Our target is a TNase-like domain-containing protein from Nitrospirota.

Here is its sequence: MGSERIRLRGIDTPELTEPRGPEARQRLDQLLKEGPIRIVPHGQDVYGRTVADVFVNGKNVAEVLKQEGFAKPQS

And here is the starting nanobody, numbered sequentially along the chain: QVQLVESGGGLAQAGGSLRLSCAASGRTVDDYVMAWFRQPPGKEREFVAAGNWRRDSTYYADSVKGRFTISRDNAKNTVYLQMNSLKPEDTAVYYCAAQPVDDRGSSNLLAYWGQGTQVTVSS

Predicted structure:
């Protein structure tokens, strides 16, 4: 499965056309460059994307994004 | 899977104009949030503009508002960045990017990216 078919589990970030959306995209790309990546799949969504926990240097990327304020409410 | 190819970069004078193109294949651009990013020399990649034509929504970085316009041509499945009133600070490699539109707002792990096109603005 290709990496572009993966959705981060447990978070929704703003879309690129929304405030903070571009920053969230850039922060995620930056995190993915910081070290070894580990992907833990948890099934598929209705669009066929793999829903996964993704870790970089042992840190859950979704949790980092939440702590940095990139989560939409109730994500 | 969508493939993106940028073109239209080159050398421009300050105050001039350029239009960048991002030709998409595989899927219609209306299925994606389409965006332009740029990477100036020695700097991190930064956001320029985005469009979601399914929602009639556009968004611009403050540094380009009023000077740059994102648009698309459905018949050619192509996204454009019209760049007017160019400044030397606009010098960068410009990248076209795509993320699928979805109904829940999503942190797609990766976006689709083109290879980039160089824009150089001399003073």
């Amino acid at each position: 499965m290709g990496s572009e078919r993966i959705r981060l589990r447990g978070i929704d970030t703003p879309e690129l056309t929304e405030p903070r959306g571009p920053e969230a995209r850039q922060r995620l790309d930056q995190l993915l460059k910081e070290g070894p990546i580990r992907i833990v799949p948890h099934g598929q969504d209705v669009y066929g994307r793999t829903v996964a926990d993704v870790f970089v240097n042992g840190k859950n990327v979704a949790e980092v994004l939440k702590q940095e304020g990139f989560a939409k409410p109730q994500s | 899977q969508v493939q993106l190819v940028e073109s239209g970069g080159g050398l421009a004078q300050a105050g001039g104009s350029l239009r960048l193109s991002c030709a998409a294949s595989g899927r219609t651009v209306d299925d994606y949030v389409m965006a332009w990013f740029r990477q100036p020399p020695g700097k991190e990649r930064e956001f320029v503009a985005a469009g979601n034509w399914r929602r009639d929504s556009t968004y611009y970085a403050d540094s380009v508002k009023g000077r740059f316009t994102i648009s698309r041509d459905n018949a050619k499945n192509t996204v454009y960045l019209q760049m007017n009133s160019l400044k030397p600070e606009d010098t960068a490699v410009y990248y076209c990017a795509a993320q699928p539109v979805d109904d829940r707002g999503s942190s797609n792990l990766l976006a689709y990216w083109g290879q980039g096109t160089q824009v150089t603005v001399s003073s």

Every structure and change in binding we discuss is computed, not measured.

We begin with D103->E in the binder's CDR3, where the aspartate lies against the target's Y47 and hydrogen bonds to it. Predicted affinity for this variant goes down. The glutamate only grazes Y47, and the binder's Q99 loses its hydrogen bond to the target's R25. The charge is unchanged, so the extra length is the likely problem. The starting design remains the current lead.

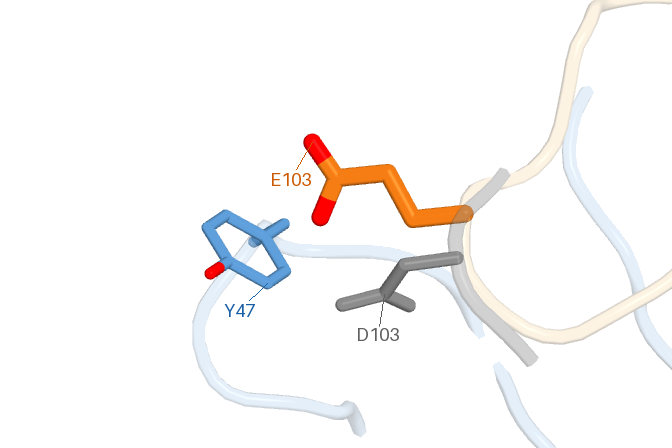
D103->E beside the target's Y47, with the old side chain gray, the new one orange and the target's residues blue. The close-ups each come from a single predicted structure, whose polar contacts are dashed; only those that persist from model to model count as bonds in the text.

Next comes L109->A, also in CDR3. The leucine nestles against the target's I6, L32 and V54, while its backbone hydrogen bonds to R25 and to the backbone of I6. In the model, this substitution seems strongly unfavorable to binding. Alanine keeps the R25 bond but rests against the target's R49, and neighboring contacts rearrange. A methyl group probably cannot anchor the loop in that hydrophobic patch.

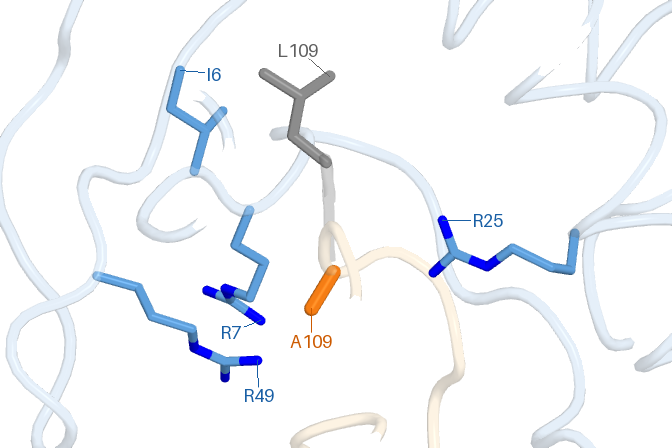
L109->A with the target's I6, R7, R25 and R49, the old binder overlaid on the new pose.

In CDR2, R55->T replaces an arginine that forms a salt bridge with the target's E15. This leaves the binder's predicted hold about as it was. Threonine makes no lasting contact with the target, which suggests the bridge contributes little. We keep the current lead.

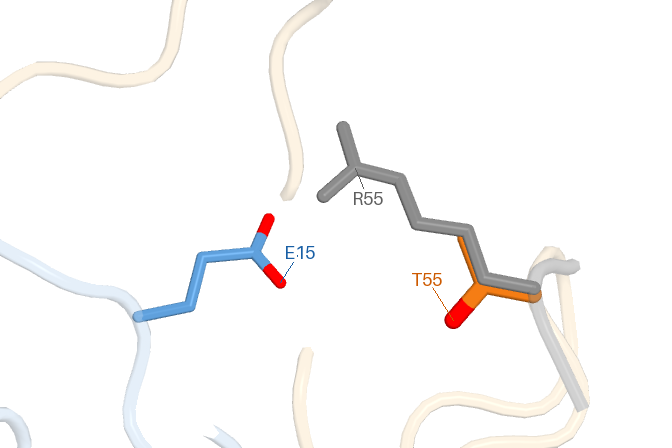
R55->T near the target's E15.

A35->Y takes us to CDR1, where the alanine just brushes the target's L16. Predicted affinity falls sharply. The variant has no reliable pose, so we cannot read its contacts, but a large ring may simply not fit here.

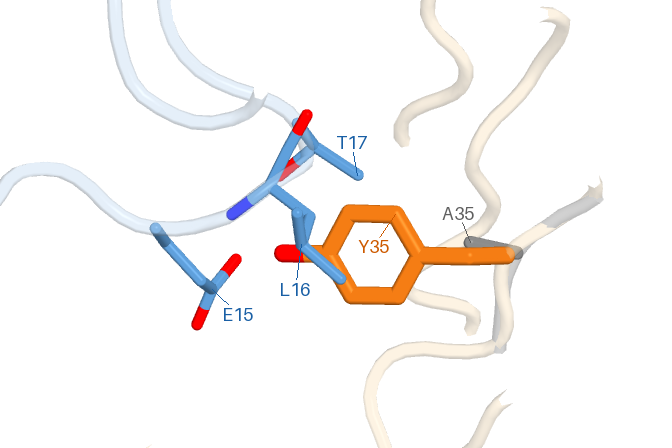
A35->Y overlaid on the earlier pose, with the target's E15, L16 and T17.

Back in CDR3, G105->P replaces a glycine in faint contact with the target's R7, D12 and T13. Placed in the current lead, proline appears very unfavorable to predicted binding. No trustworthy pose emerges. Glycine allows backbone angles that proline forbids, and the loop may need them.

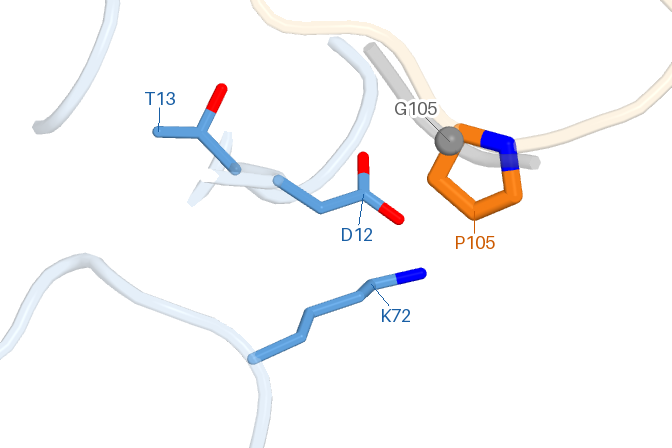
G105->P with the target's D12, T13 and K72.

With A35->D we return to the alanine at the edge of the target's L16. The modelled hold becomes much looser, and the pose is again uncertain. Burying a charge beside a leucine would be costly. Taken with the tyrosine, this suggests that the position prefers something small and nonpolar.

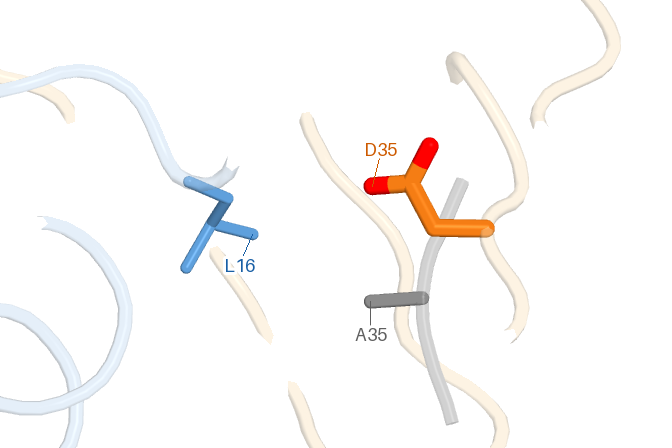
A35->D near the target's L16.

The next round is A111->F, at a CDR3 alanine resting against the target's R25. Predicted affinity drops. The ring touches the target's L16 as well as R25, but the binder's F37 and A50 lose their contacts with the target's Q26 and T17, and Q99 loses its bond to R25. The ring seems to gain its contact by unsettling others.

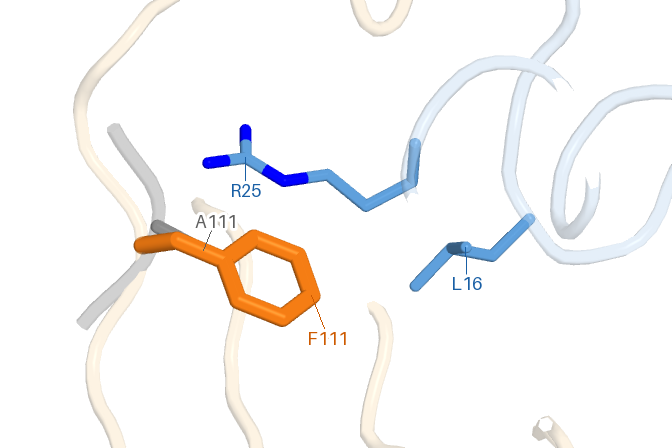
A111->F with the target's L16 and R25.

Now G105->D, at the CDR3 glycine that skims the target's R7, D12 and T13. The calculation suggests this is unfavorable to binding. The aspartate forms a salt bridge with R7 and touches T13, but also presses against the negatively charged D12, while the binder's D103 lets go of the target's Y47. Repulsion and lost backbone freedom may outweigh the new bridge.

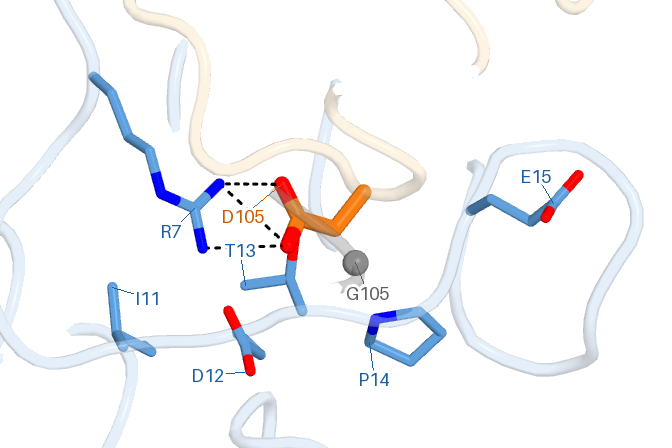
G105->D with the target's R7 and I11 through E15, the old binder overlaid on the new pose.

We then combine Q99->W and D103->T in CDR3. The glutamine touches the target's L16 and hydrogen bonds to R25, and the aspartate bonds to Y47. Together they leave the predicted hold far looser, with no dependable pose. Tryptophan may crowd the interface and threonine may miss Y47, but we cannot separate their effects.

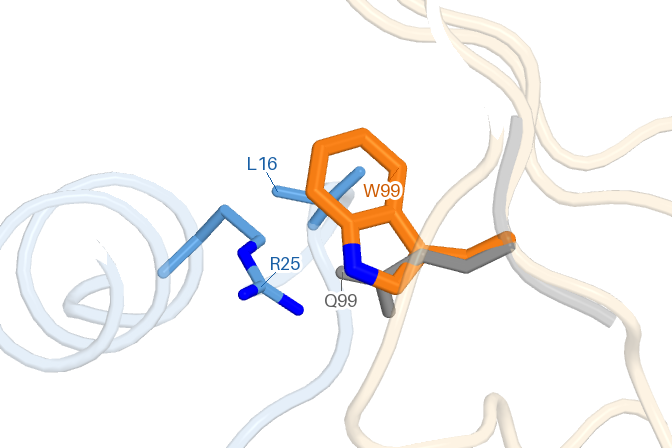
Q99->W overlaid on the earlier pose, with the target's L16 and R25.

Another round pairs R55->L in CDR2 with S107->T in CDR3. The arginine bridges to the target's E15. The serine sits against the target's L8, pairs with its backbone and hydrogen bonds to the backbone of T13. Predicted affinity goes down steeply, and the pose is unresolved. Since R55 was dispensable earlier, we might suspect threonine's added methyl in a snug site, though neither substitution is tested alone.

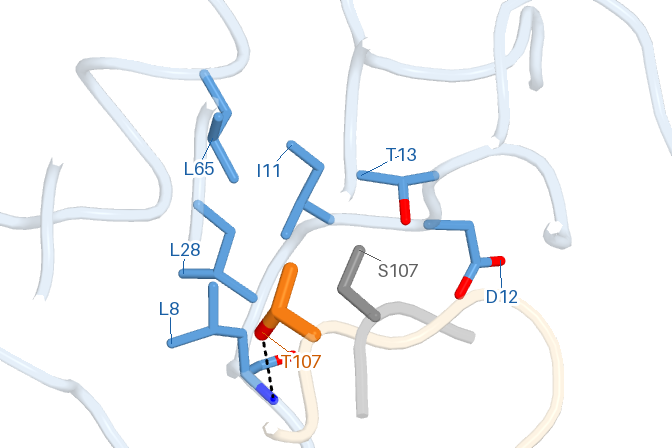
S107->T among the target's L8, I11, D12, T13, L28 and L65.

Next are Y59->F in CDR2 and L110->F in CDR3. The tyrosine lies across the target's T17, E18, P19 and P22, and the leucine touches S3. This pair seems highly unfavorable to modelled binding. One substitution removes a hydroxyl and the other adds bulk, but without a credible pose the contacts offer no explanation.

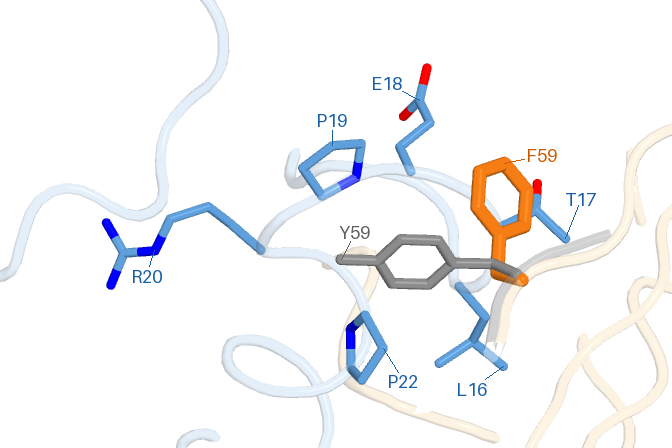
Y59->F overlaid on the earlier pose, with the target's L16 through R20 and P22.

Y59->N, on its own, replaces that same ring spanning the target's T17, E18, P19 and P22. The predicted hold is tighter. Asparagine keeps the T17 contact and hydrogen bonds to the backbone of the target's L16. The binder's Q99 trades its bond with R25 for one to that backbone too, and the binder's S57 gains a bond to T17. Well-placed polar groups appear to suit this target loop better than a broad ring. This variant becomes the current lead.

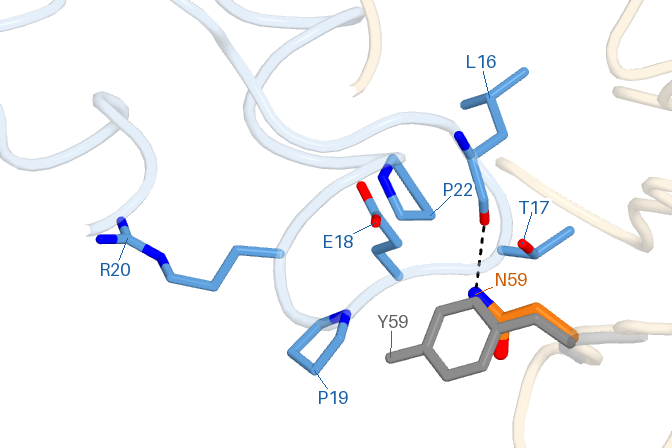
Y59->N with the target's L16 through R20 and P22.

From there we try N59->T with G105->A. The asparagine has the contacts with L16 and T17 we just saw, and the glycine now lies lightly against the target's T13 and K72. Predicted affinity decreases markedly. Threonine bonds to the backbone of T17 instead of L16, and alanine meets the target's D12. Either the shifted bond or the loss of glycine could be responsible, so the asparagine and glycine stay.

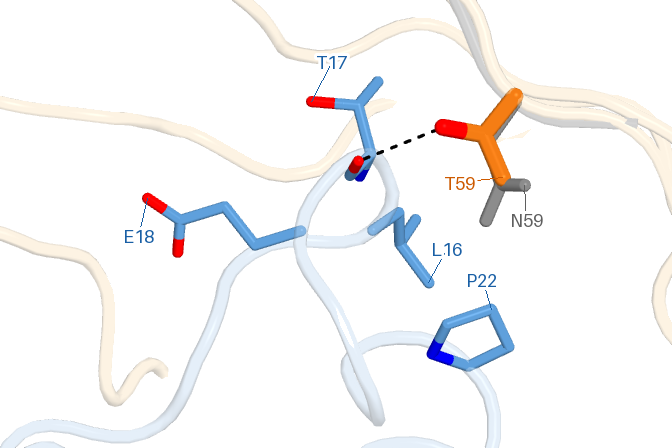
N59->T with the target's L16, T17, E18 and P22.

The following round brings S57->R in CDR2 and A111->L in CDR3. The serine hydrogen bonds to the target's T17, and the alanine touches R25. In the current lead, the pair looks favorable to predicted binding. Arginine keeps the T17 bond and forms salt bridges with the target's E15 and E18, while the binder's R55 gives up its bridge to E15. Leucine stays against R25. A positive charge between acidic residues is an appealing explanation, but neither substitution can be credited alone. We carry both forward.

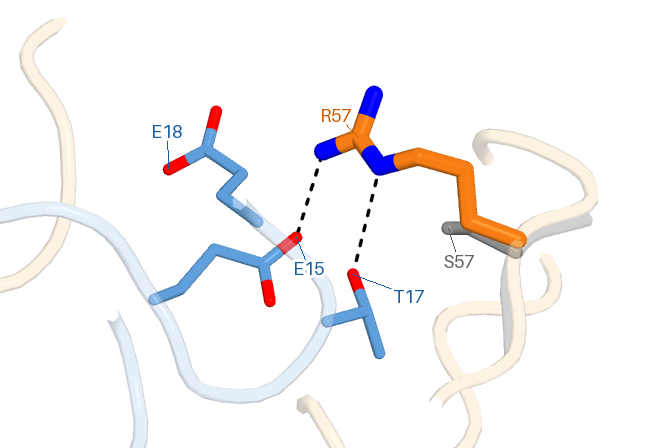
S57->R with the target's E15, T17 and E18.

L111->Y then replaces the new leucine beside the target's R25. It leaves the computed hold much looser. Like phenylalanine before it, tyrosine reaches the target's L16 as well as R25. This time the binder's L110 and Y112 lose touch with the target's S3 and E4, even as L109 gains hydrophobic contacts. An aromatic ring here probably displaces the end of CDR3.

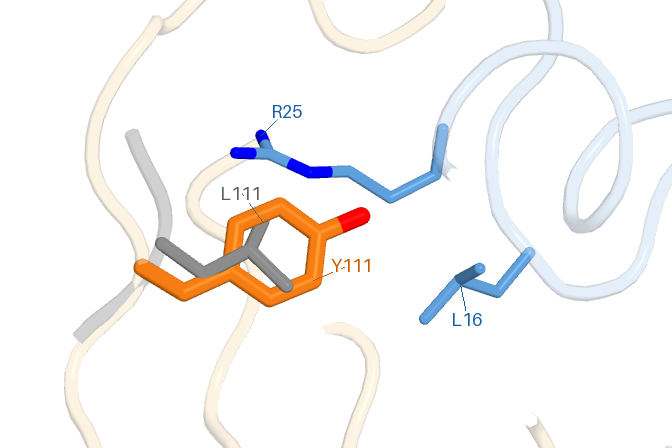
L111->Y with the target's L16 and R25.

Now L111->Y, at that same R25 contact, is joined by D102->V. This CDR3 aspartate touches the target's Y47 and forms a salt bridge with R49, though it also sits near the like-charged D45. Predicted affinity goes far down. Valine touches Y47 and R49 without the bridge, and tyrosine again reaches L16 and R25. The tyrosine alone already brought a large drop, so we learn little about valine.

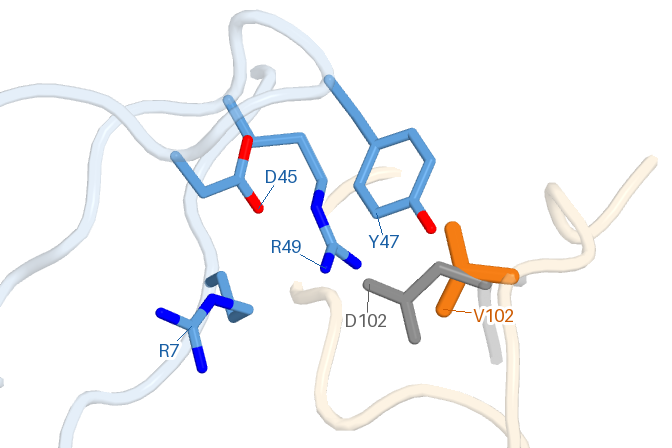
D102->V with the target's R7, D45, Y47 and R49.

We move to V33->W in CDR1 with D103->A in CDR3. The valine contacts the target's E15, and in the current lead the aspartate only grazes Y47. The combination is predicted to be strongly unfavorable to binding. Tryptophan touches E15 and T17, and alanine scarcely reaches the target's R49. The binder's N52 loses its hold on E15 and T17, and F37 parts from L16. The large ring may be crowding them out, although alanine could share the blame.

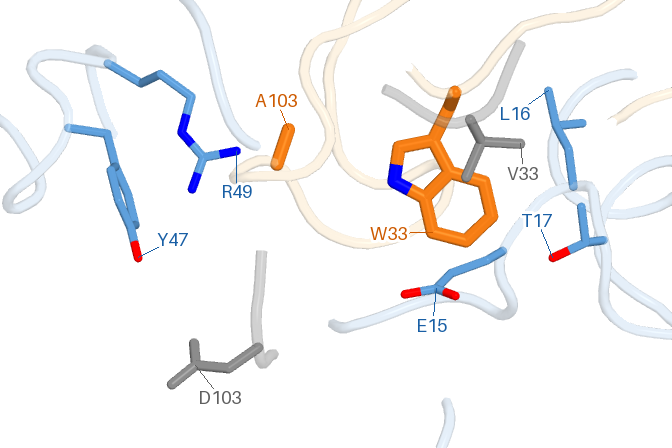
V33->W and D103->A with the target's E15, L16, T17, Y47 and R49.

P100->E changes a CDR3 proline that has no stable contact with the target. The predicted hold becomes tighter. Glutamate forms a salt bridge with the target's R5. Further along, the binder's G105 backbone bonds to the target's K72, and S106 exchanges its bonds to T13 for one to D12. The new charge pairing probably helps, and removing proline may let the loop settle differently. This substitution is kept.

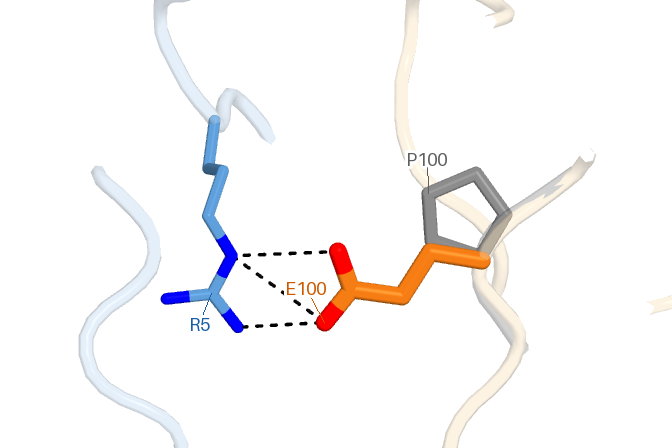
P100->E with the target's R5.

That gives us the best design overall, carrying S57->R, Y59->N, P100->E and A111->L. It has a confidently modelled interface and is predicted to bind far better than the starting nanobody.

Its sequence is: QVQLVESGGGLAQAGGSLRLSCAASGRTVDDYVMAWFRQPPGKEREFVAAGNWRRDRTNYADSVKGRFTISRDNAKNTVYLQMNSLKPEDTAVYYCAAQEVDDRGSSNLLLYWGQGTQVTVSS

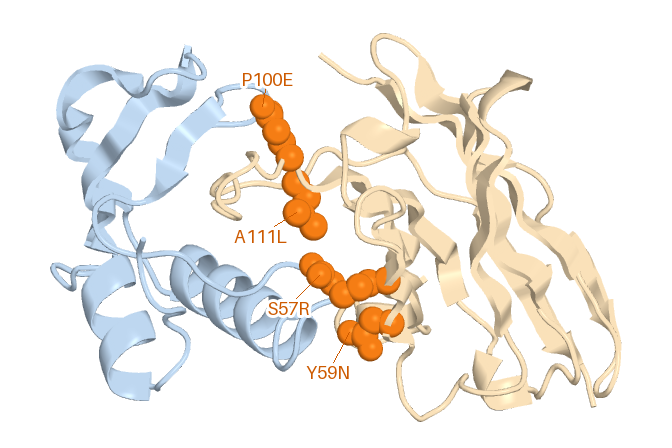
The final complex, with the target pale blue, the binder pale orange and the side chains that differ from the start as orange spheres.

So what does this target want from a binder? The predictions favor a substantial hydrophobic side chain at binder position 109, where leucine meets the target's I6, L8, L28 and L32 and pairs with the I6 backbone. Along the target's loop from E15 to E18, they favor polar partners: N59 and Q99 for the L16 backbone, N52 for E15, and R57 for both glutamates. The framework residues F37 and F47 cover the target's L16. In CDR3, the preferred design sets E100 against the target's R5, D102 against R49 and D103 against Y47, with leucine at 111 beside R25. Some of these contacts, including those of R57 and L111, are never tested individually.

The predictions argue against shrinking L109, lengthening D103, putting bulk or negative charge at 35, replacing the glycine at 105, or placing an aromatic ring at 111. With less certainty, they also disfavor tryptophan at 33 or 99. An added contact or salt bridge seems to pay only when the rest of the interface can accommodate it.